# Designing an antibody Fv against the ribonuclease VapC

Target, ribonuclease VapC: MYLIDTNVISETRKRDRANPGVRAFFRQAAREGAALYLSALTVGELQRGVALIRHRGDTAQAEVLEQWLATVLDDFGRLVLPVDADVAQVWGQLRAPRPEHALDKFIAATALIHDLTIVTRNVEDFRGTGAMLLNPFT

Starting Fv: VH: QVQLQQSGPELVRPGASVKMSCKASGYNLIYYKSHWVKQRPGQALEWIGMINPYSGRITLNQKFRGKATLNVDKSSNTAYMQLSSLTSEDSAVYYCARQYDSALYWGQGTTLTVSS VL: DIQMTQSPASLSASVGETVTITCRASENIFNQLTWYQQKQGKSPQLLVYNADTLGEGVPSRFSGSGSGTQFSLKINSLQPEDFGGYFCQHFLRYPLTFGGGTKLEVK

Co-folded model of the target and the binder:
Amino acid sequence: MYLIDTNVISETRKRDRANPGVRAFFRQAAREGAALYLSALTVGELQRGVALIRHRGDTAQAEVLEQWLATVLDDFGRLVLPVDADVAQVWGQLRAPRPEHALDKFIAATALIHDLTIVTRNVEDFRGTGAMLLNPFT
Amino acid sequence: QVQLQQSGPELVRPGASVKMSCKASGYNLIYYKSHWVKQRPGQALEWIGMINPYSGRITLNQKFRGKATLNVDKSSNTAYMQLSSLTSEDSAVYYCARQYDSALYWGQGTTLTVSS
Amino acid sequence: DIQMTQSPASLSASVGETVTITCRASENIFNQLTWYQQKQGKSPQLLVYNADTLGEGVPSRFSGSGSGTQFSLKINSLQPEDFGGYFCQHFLRYPLTFGGGTKLEVK
Repeated sequence: MYLIDTNVISETRKRDRANPGVRAFFRQAAREGAALYLSALTVGELQRGVALIRHRGDTAQAEVLEQWLATVLDDFGRLVLPVDADVAQVWGQLRAPRPEHALDKFIAATALIHDLTIVTRNVEDFRGTGAMLLNPFT
Repeated sequence: QVQLQQSGPELVRPGASVKMSCKASGYNLIYYKSHWVKQRPGQALEWIGMINPYSGRITLNQKFRGKATLNVDKSSNTAYMQLSSLTSEDSAVYYCARQYDSALYWGQGTTLTVSS
Repeated sequence: DIQMTQSPASLSASVGETVTITCRASENIFNQLTWYQQKQGKSPQLLVYNADTLGEGVPSRFSGSGSGTQFSLKINSLQPEDFGGYFCQHFLRYPLTFGGGTKLEVK
């Protein structure tokens, strides 16, 4: 079971032009019936990206990305994992004694509690959390 | 200093049960999965299963369903494995291991001998 | 289940030589491959995880490479303490499975 990071879900917008490793990962996960999750924080990061494009005045692209994000949320549905007290407790432990990289540590806390492997291009951002890491990019 | 101290060697009769312990020190067991692995001479290592001590979730290799039972005692920072209905095929070294990232950090092993 | 095929099963080499051990997975495991050293009568010790990431305190003469289904562990300039057993393990999904091992012996 997998927790999909921002850079991996964003790559899926490229469809046939997406990185071959990312495409292979999703095909293999589908064949195995593996559950794919998003963190609520990942949704927040995606929404921020769209909001930045809209604030720059690129309204046409912002609308395209908003529609894409709506599709992602519909497809994932209940597999968007909430922020709750259990995740927050693990998050607090991961930030002691060092508080840096708080958002990445929150993703890692979610993965640890739910027995998920983090699927990300940036595995180094999650080093030291103890969560399982998979970089599908080739 | 992170360590896993496993219980001592066991000599048991066929048909009996045995419970092995794996005490963690230098870290809190509840934040990392604990794995159990069987090693027999001349054979590849066999993964028995894991327990997520925070959620209590257990995943067993199908080969060990009905054979192995995994537990954690959070208050003593100790993982346990019980093996039931022992046969000579269960004679092996059994390791516990802490998972961190995609790596296992192993205890010293417990030798089990099942002999009539 | 994912099968891990390791080769060679045994290898003889001299101190100062460079050796390579290989591991093949029966399906794509991306970079989810881990190498351990196990000396006789001892517990396994981490060498490499995520295919190419060196474990803490592991000498730089060890290196891992590969992705997908083909992986290698390379030991440059063998030292006397490097003789012993080596095995791979995948971390893609349960059950976790191990290579059959390689016994590295002094020539």

The site on VapC includes a loop from Arg127 to Pro136, the acidic Asp115, and helical surfaces around Phe25, Val90 and Ile113. Binder residues are labelled VH or VL, and unlabelled residues belong to the target. Numbering runs sequentially along each chain, without an antibody scheme. All structures and binding changes here are computed, and none is confirmed by measurement.

Each mutation is made in the working design, the best so far, and compared with it.

## 1. VL Q32Y

Can the VL Q32Y variant out-bind the starting Fv?

Result: No, it is predicted to fall far short. In CDR-L1, VL Gln32 hydrogen-bonds to the Leu133 backbone and rests against Leu134. The tyrosine cannot be placed reliably, so crowding by its ring is only a possible explanation.

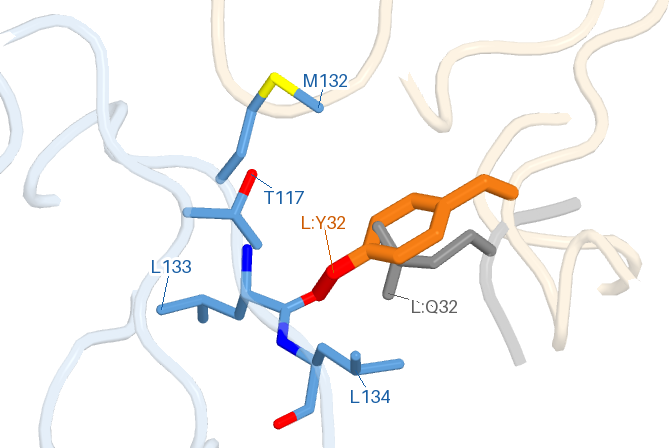
VL Q32Y, with the old side chain gray, the new one orange, and target Met132, Leu133 and Leu134 blue. In every panel, a dashed line is a polar contact in that particular model; the text goes by what most predictions agree on, which may be fewer bonds.

## 2. VH Y54A

Does VH Y54A give better affinity than the working design has?

Result: No, predicted affinity is about equal. VH Tyr54 in CDR-H2 hydrogen-bonds to Gln89 and the Asp86 backbone and lies against Val90 and Ile113. Alanine only grazes Ile113, but VH Tyr31 now meets Val90, which may partly compensate.

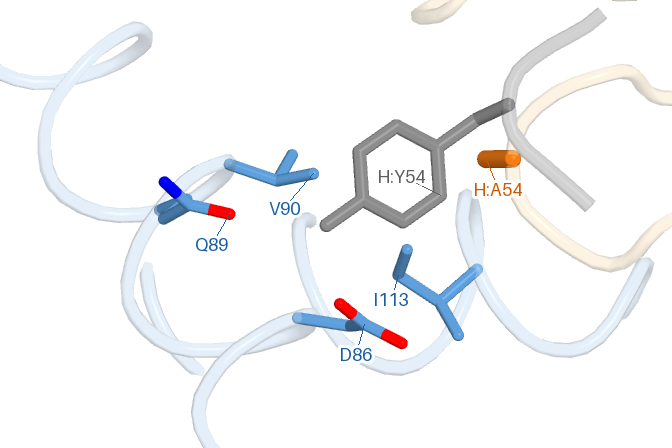
VH Y54A with target Asp86, Gln89, Val90 and Ile113.

## 3. VH Y100L

Is binding enhanced by VH Y100L?

Result: No, modelled binding is greatly diminished. VH Tyr100 in CDR-H3 lies along Gly128, Thr129 and Gly130 and hydrogen-bonds to the Gly128 backbone. Leucine reaches only Gly128, and VH Asp101 trades its backbone bond with Gly130 for a bond to Gly128. The flat ring probably covers this glycine-rich stretch better than a branched side chain can.

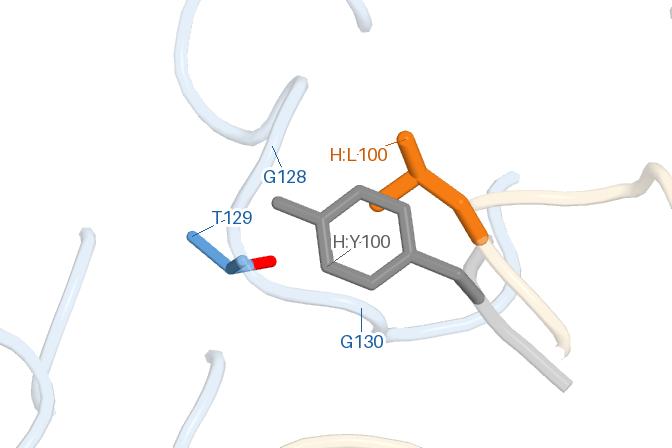
VH Y100L with target Gly128, Thr129 and Gly130.

## 4. VH N52H

Should VH N52H be considered a gain-of-binding mutation?

Result: Yes, it gains predicted binding and enters the working design. In CDR-H2, histidine keeps asparagine's hydrogen bond to the Leu112 backbone and still rests against Asp115, though without hydrogen-bonding to it. Elsewhere, VH Tyr31 gains contact with Val90, and VL Glu27 loses its bond to Gln28. The ring may fill the space better, but the contacts do not clearly explain the gain.

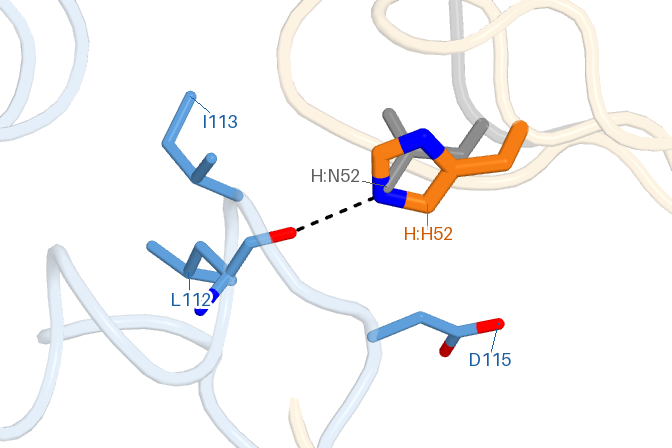
VH N52H with target Leu112, Ile113 and Asp115.

## 5. VH S102G

Does the VH S102G variant lose affinity?

Result: No, computed affinity is preserved, and the working design stays as it is. Serine and glycine both just brush the loop around Met132. Neighbouring VH Asp101 loses its salt bridge to Arg127 but gains hydrogen bonds to the Gly128 and Gly130 backbones, perhaps an even exchange.

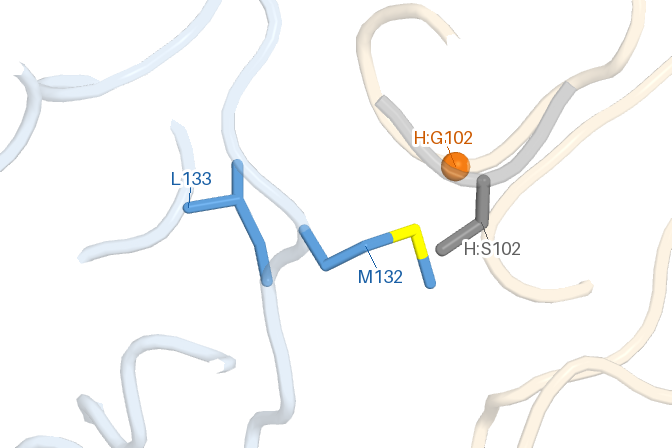
VH S102G with target Met132 and Leu133.

## 6. VH Y31I

Which direction does binding move with VH Y31I?

Result: Upward, by prediction, and the mutation is kept. VH Tyr31 in CDR-H1 touches Val90 and Gln93 and hydrogen-bonds to the latter. Isoleucine sits against Val90 and Leu112, while VH Tyr32 gains a bond to the Thr129 backbone. An aliphatic side chain plausibly suits this hydrophobic patch and lets its neighbour settle.

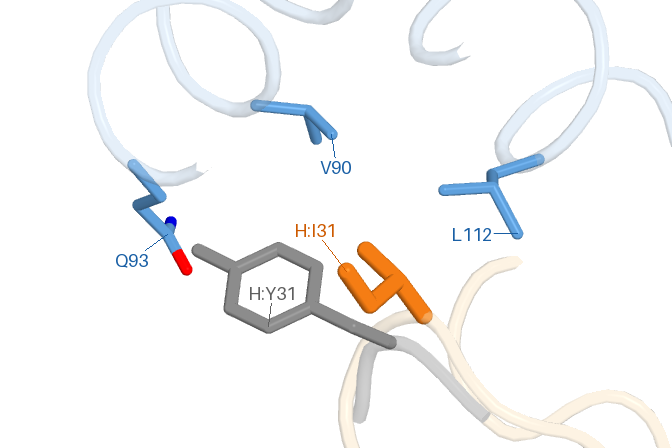
VH Y31I with target Val90, Gln93 and Leu112.

## 7. VL L92P

Can the VL L92P variant out-bind the working design?

Result: No, it is expected to fall short. VL Leu92 in CDR-L3 only skims Tyr2, Gln28 and Leu134. Proline presses against Met132, but VH Ile31 loses contact with Leu112. Proline restricts the backbone and may distort the loop, outweighing its new contact.

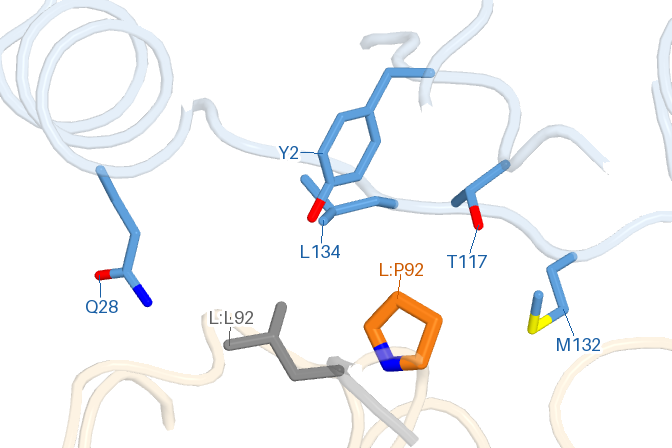
VL L92P with target Tyr2, Gln28, Met132 and Leu134.

## 8. VH N28S

Does VH N28S give the Fv better affinity?

Result: No, modelled affinity is about equal. VH Asn28 in CDR-H1 has only a glancing contact with Gln93, and serine has no lasting partner. There seems to be little here to lose.

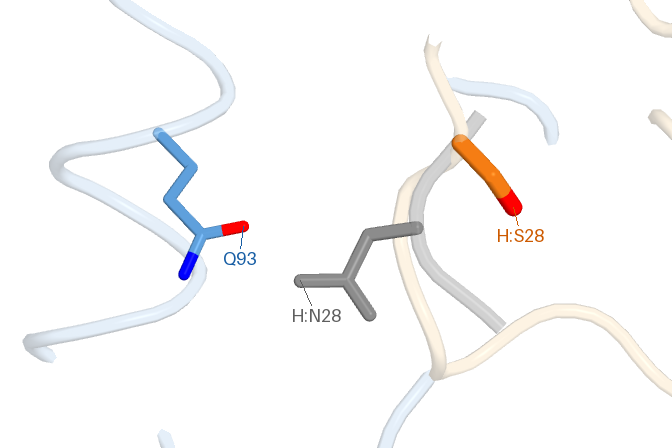
VH N28S with target Gln93.

## 9. VL Q32L

Is binding enhanced by VL Q32L?

Result: Yes, predicted binding is enhanced, and leucine joins the working design. It gives up glutamine's hydrogen bond to the Leu133 backbone but stays against Leu134, and VL Asn31 gains a bond to the Asn135 backbone. Given how poorly tyrosine fares, this position appears to favor a nonpolar side chain of moderate size.

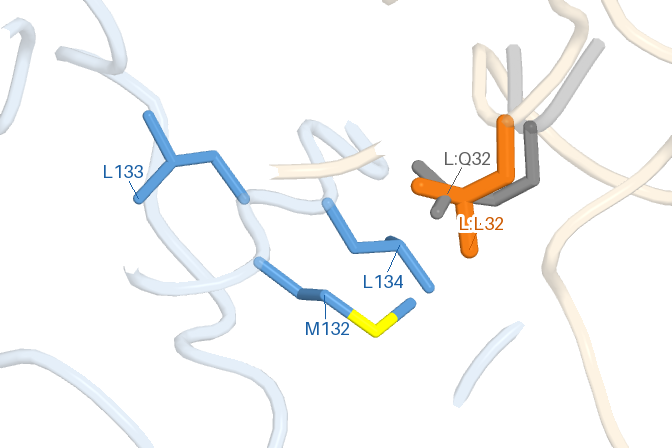
VL Q32L with target Met132, Leu133 and Leu134.

## 10. VH D101W

Should VH D101W be considered a gain-of-binding mutation?

Result: No, it is predicted to lose binding heavily. VH Asp101 in CDR-H3 forms a salt bridge with Arg127, pairs backbone to backbone with Gly130 and lies against Leu133. No dependable arrangement emerges for tryptophan. Since design 5 tolerates losing the salt bridge, bulk or lost hydrogen bonding may matter more than that charge pair.

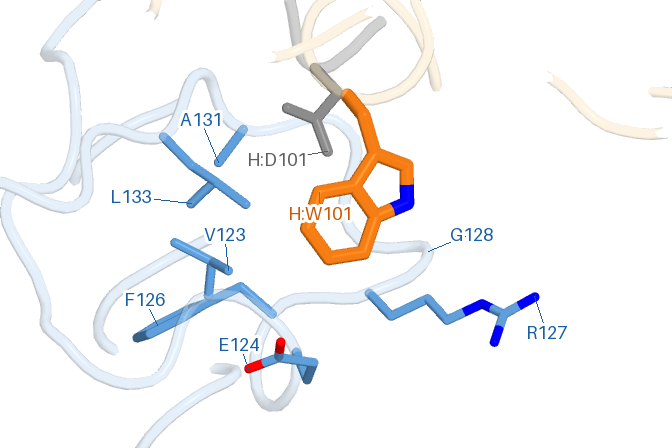
VH D101W with target Arg127, Gly128, Ala131 and Leu133.

## 11. VL F30W

Does the VL F30W variant lose affinity?

Result: No, expected affinity is preserved, and phenylalanine stays. VL Phe30 in CDR-L1 nestles among Phe25, Gln28, Leu134 and Pro136. Tryptophan also reaches Gly21 and Ala24, and VH Leu29 meets Gln93, but VL Asn31 loses its bond to Asn135. These changes may cancel out.

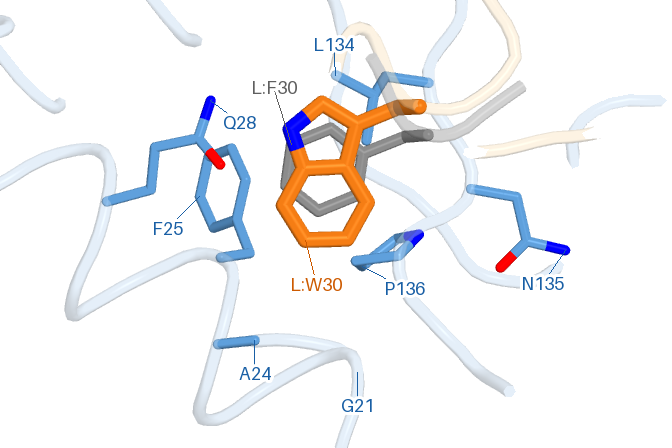
VL F30W with target Gly21, Ala24, Phe25, Gln28, Leu134 and Pro136.

## 12. VH N28D

Which direction does binding move with VH N28D?

Result: Nowhere; the prediction stays flat. Aspartate drops asparagine's faint contact with Gln93, and VH His52 slips off Ile113. As with serine, the position seems too peripheral to matter, even with a charge.

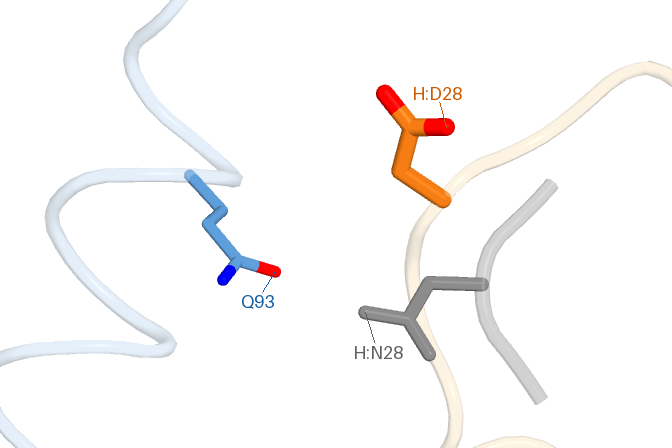
VH N28D with target Gln93.

## 13. VH Y32T

Can the VH Y32T variant out-bind the working design?

Result: No, it ties in predicted binding. VH Tyr32 in CDR-H1 contacts Leu112 and Gly130 and hydrogen-bonds to the Thr129 backbone, whereas threonine keeps no stable contact. The contacts do not explain why this loss is tolerated.

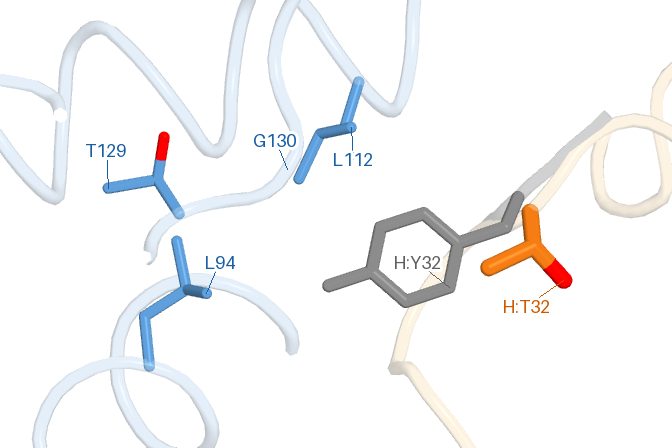
VH Y32T with target Leu112, Thr129 and Gly130.

## 14. VL T53V

Does VL T53V give better affinity than the working design has?

Result: No, computed affinity is about equal. VL Thr53 in CDR-L2 hydrogen-bonds to Arg127. Valine, similar in shape but without the hydroxyl, merely brushes it, suggesting that the bond adds little.

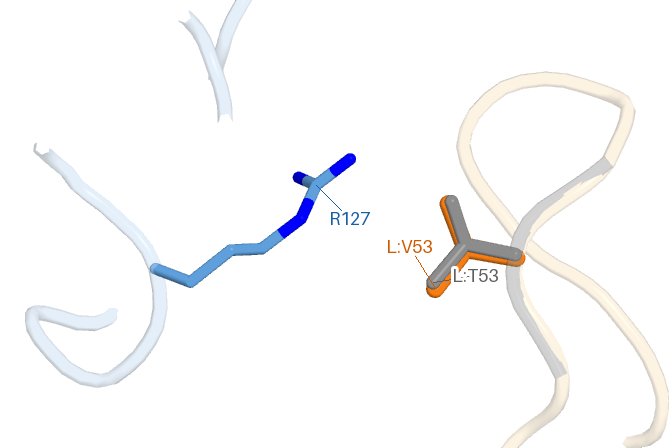
VL T53V with target Arg127.

## 15. VH R57E

Is binding enhanced by VH R57E?

Result: No, modelled binding is essentially unaltered. VH Arg57 in CDR-H2 forms a salt bridge with Asp115, while glutamate makes no persistent contact. It may avoid repulsion by turning toward solvent, leaving VH Lys33 to pair with Asp115.

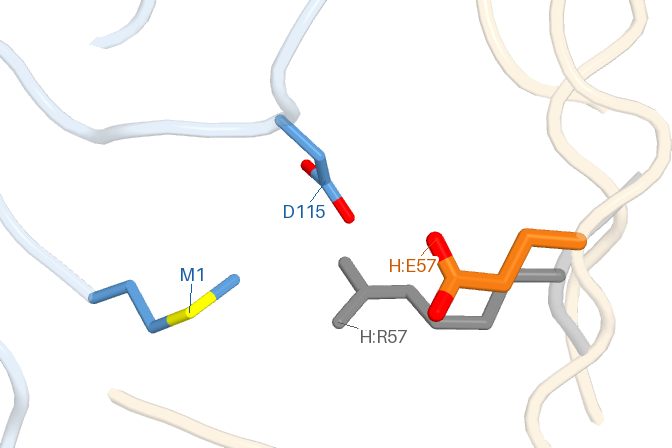
VH R57E with target Met1 and Asp115.

## 16. VL N31Q

Should VL N31Q be considered a gain-of-binding mutation?

Result: No, its predicted effect is neutral. VL Asn31 in CDR-L1 hydrogen-bonds to the Asn135 backbone, while the longer glutamine only grazes that residue. VH His52 also leaves Ile113, and VH Arg57 loses its salt bridge to Asp115. None of these contacts appears essential.

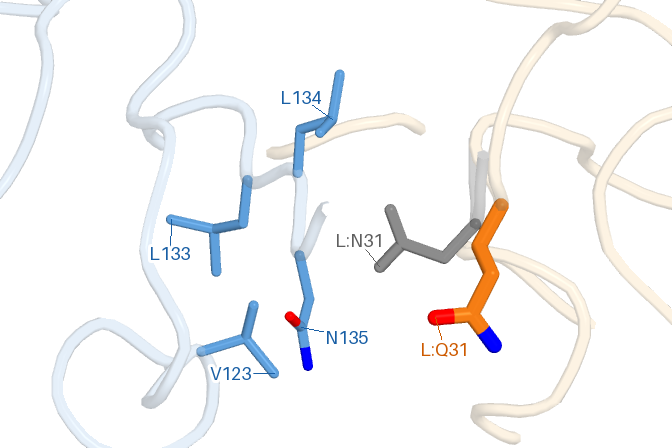
VL N31Q with target Leu133, Leu134 and Asn135.

## 17. VH M50H

Does the VH M50H variant lose affinity?

Result: No, predicted affinity is preserved, and methionine stays. At this CDR-H2 position, both side chains sit at the fringe of Asp115. The VH Arg57 salt bridge breaks again, with no evident cost.

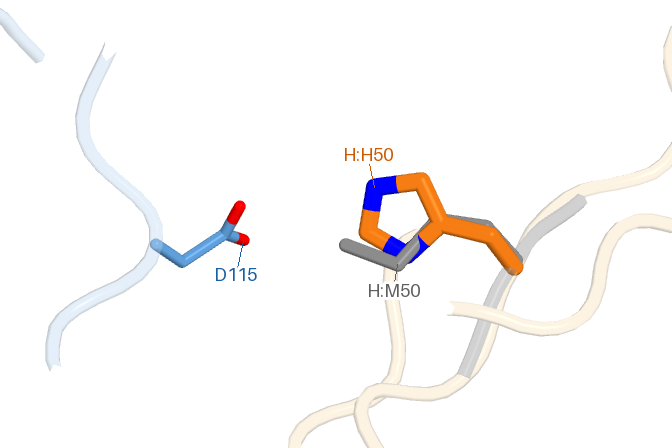
VH M50H with target Asp115.

## Which design comes out best?

The best design carries VH Y31I, VH N52H and VL Q32L. It is predicted to bind far better than the starting Fv, and its interface is modelled with confidence.

Final Fv: VH: QVQLQQSGPELVRPGASVKMSCKASGYNLIIYKSHWVKQRPGQALEWIGMIHPYSGRITLNQKFRGKATLNVDKSSNTAYMQLSSLTSEDSAVYYCARQYDSALYWGQGTTLTVSS VL: DIQMTQSPASLSASVGETVTITCRASENIFNLLTWYQQKQGKSPQLLVYNADTLGEGVPSRFSGSGSGTQFSLKINSLQPEDFGGYFCQHFLRYPLTFGGGTKLEVK

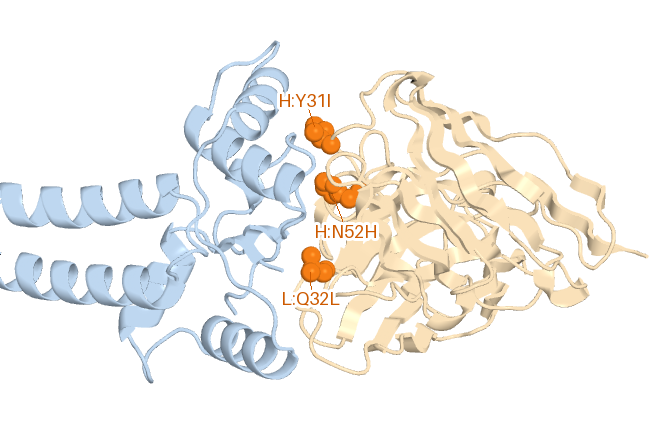
The final complex, with VapC pale blue, the Fv pale orange and the mutated side chains as orange spheres.

## What does VapC want from a binder?

The predictions favor a close fit to the loop from Arg127 to Leu134. That means tyrosine at VH 100 along the glycine-rich backbone, a small, hydrogen-bonding aspartate at VH 101, and a medium aliphatic side chain at VL 32 against Leu134. They also favor isoleucine at VH 31 beside Val90, and histidine at VH 52 beside Leu112 and Asp115.

Either phenylalanine or tryptophan serves at VL 30, and the polar contacts of VH 32, 54 and 57 and VL 31 and 53 each appear dispensable. VH Lys33 pairs with Asp115, and VH Gln99 and VL Phe91 contact Met132, but their importance is untested.

The predictions argue against tyrosine at VL 32, tryptophan at VH 101, leucine at VH 100 and proline at VL 92.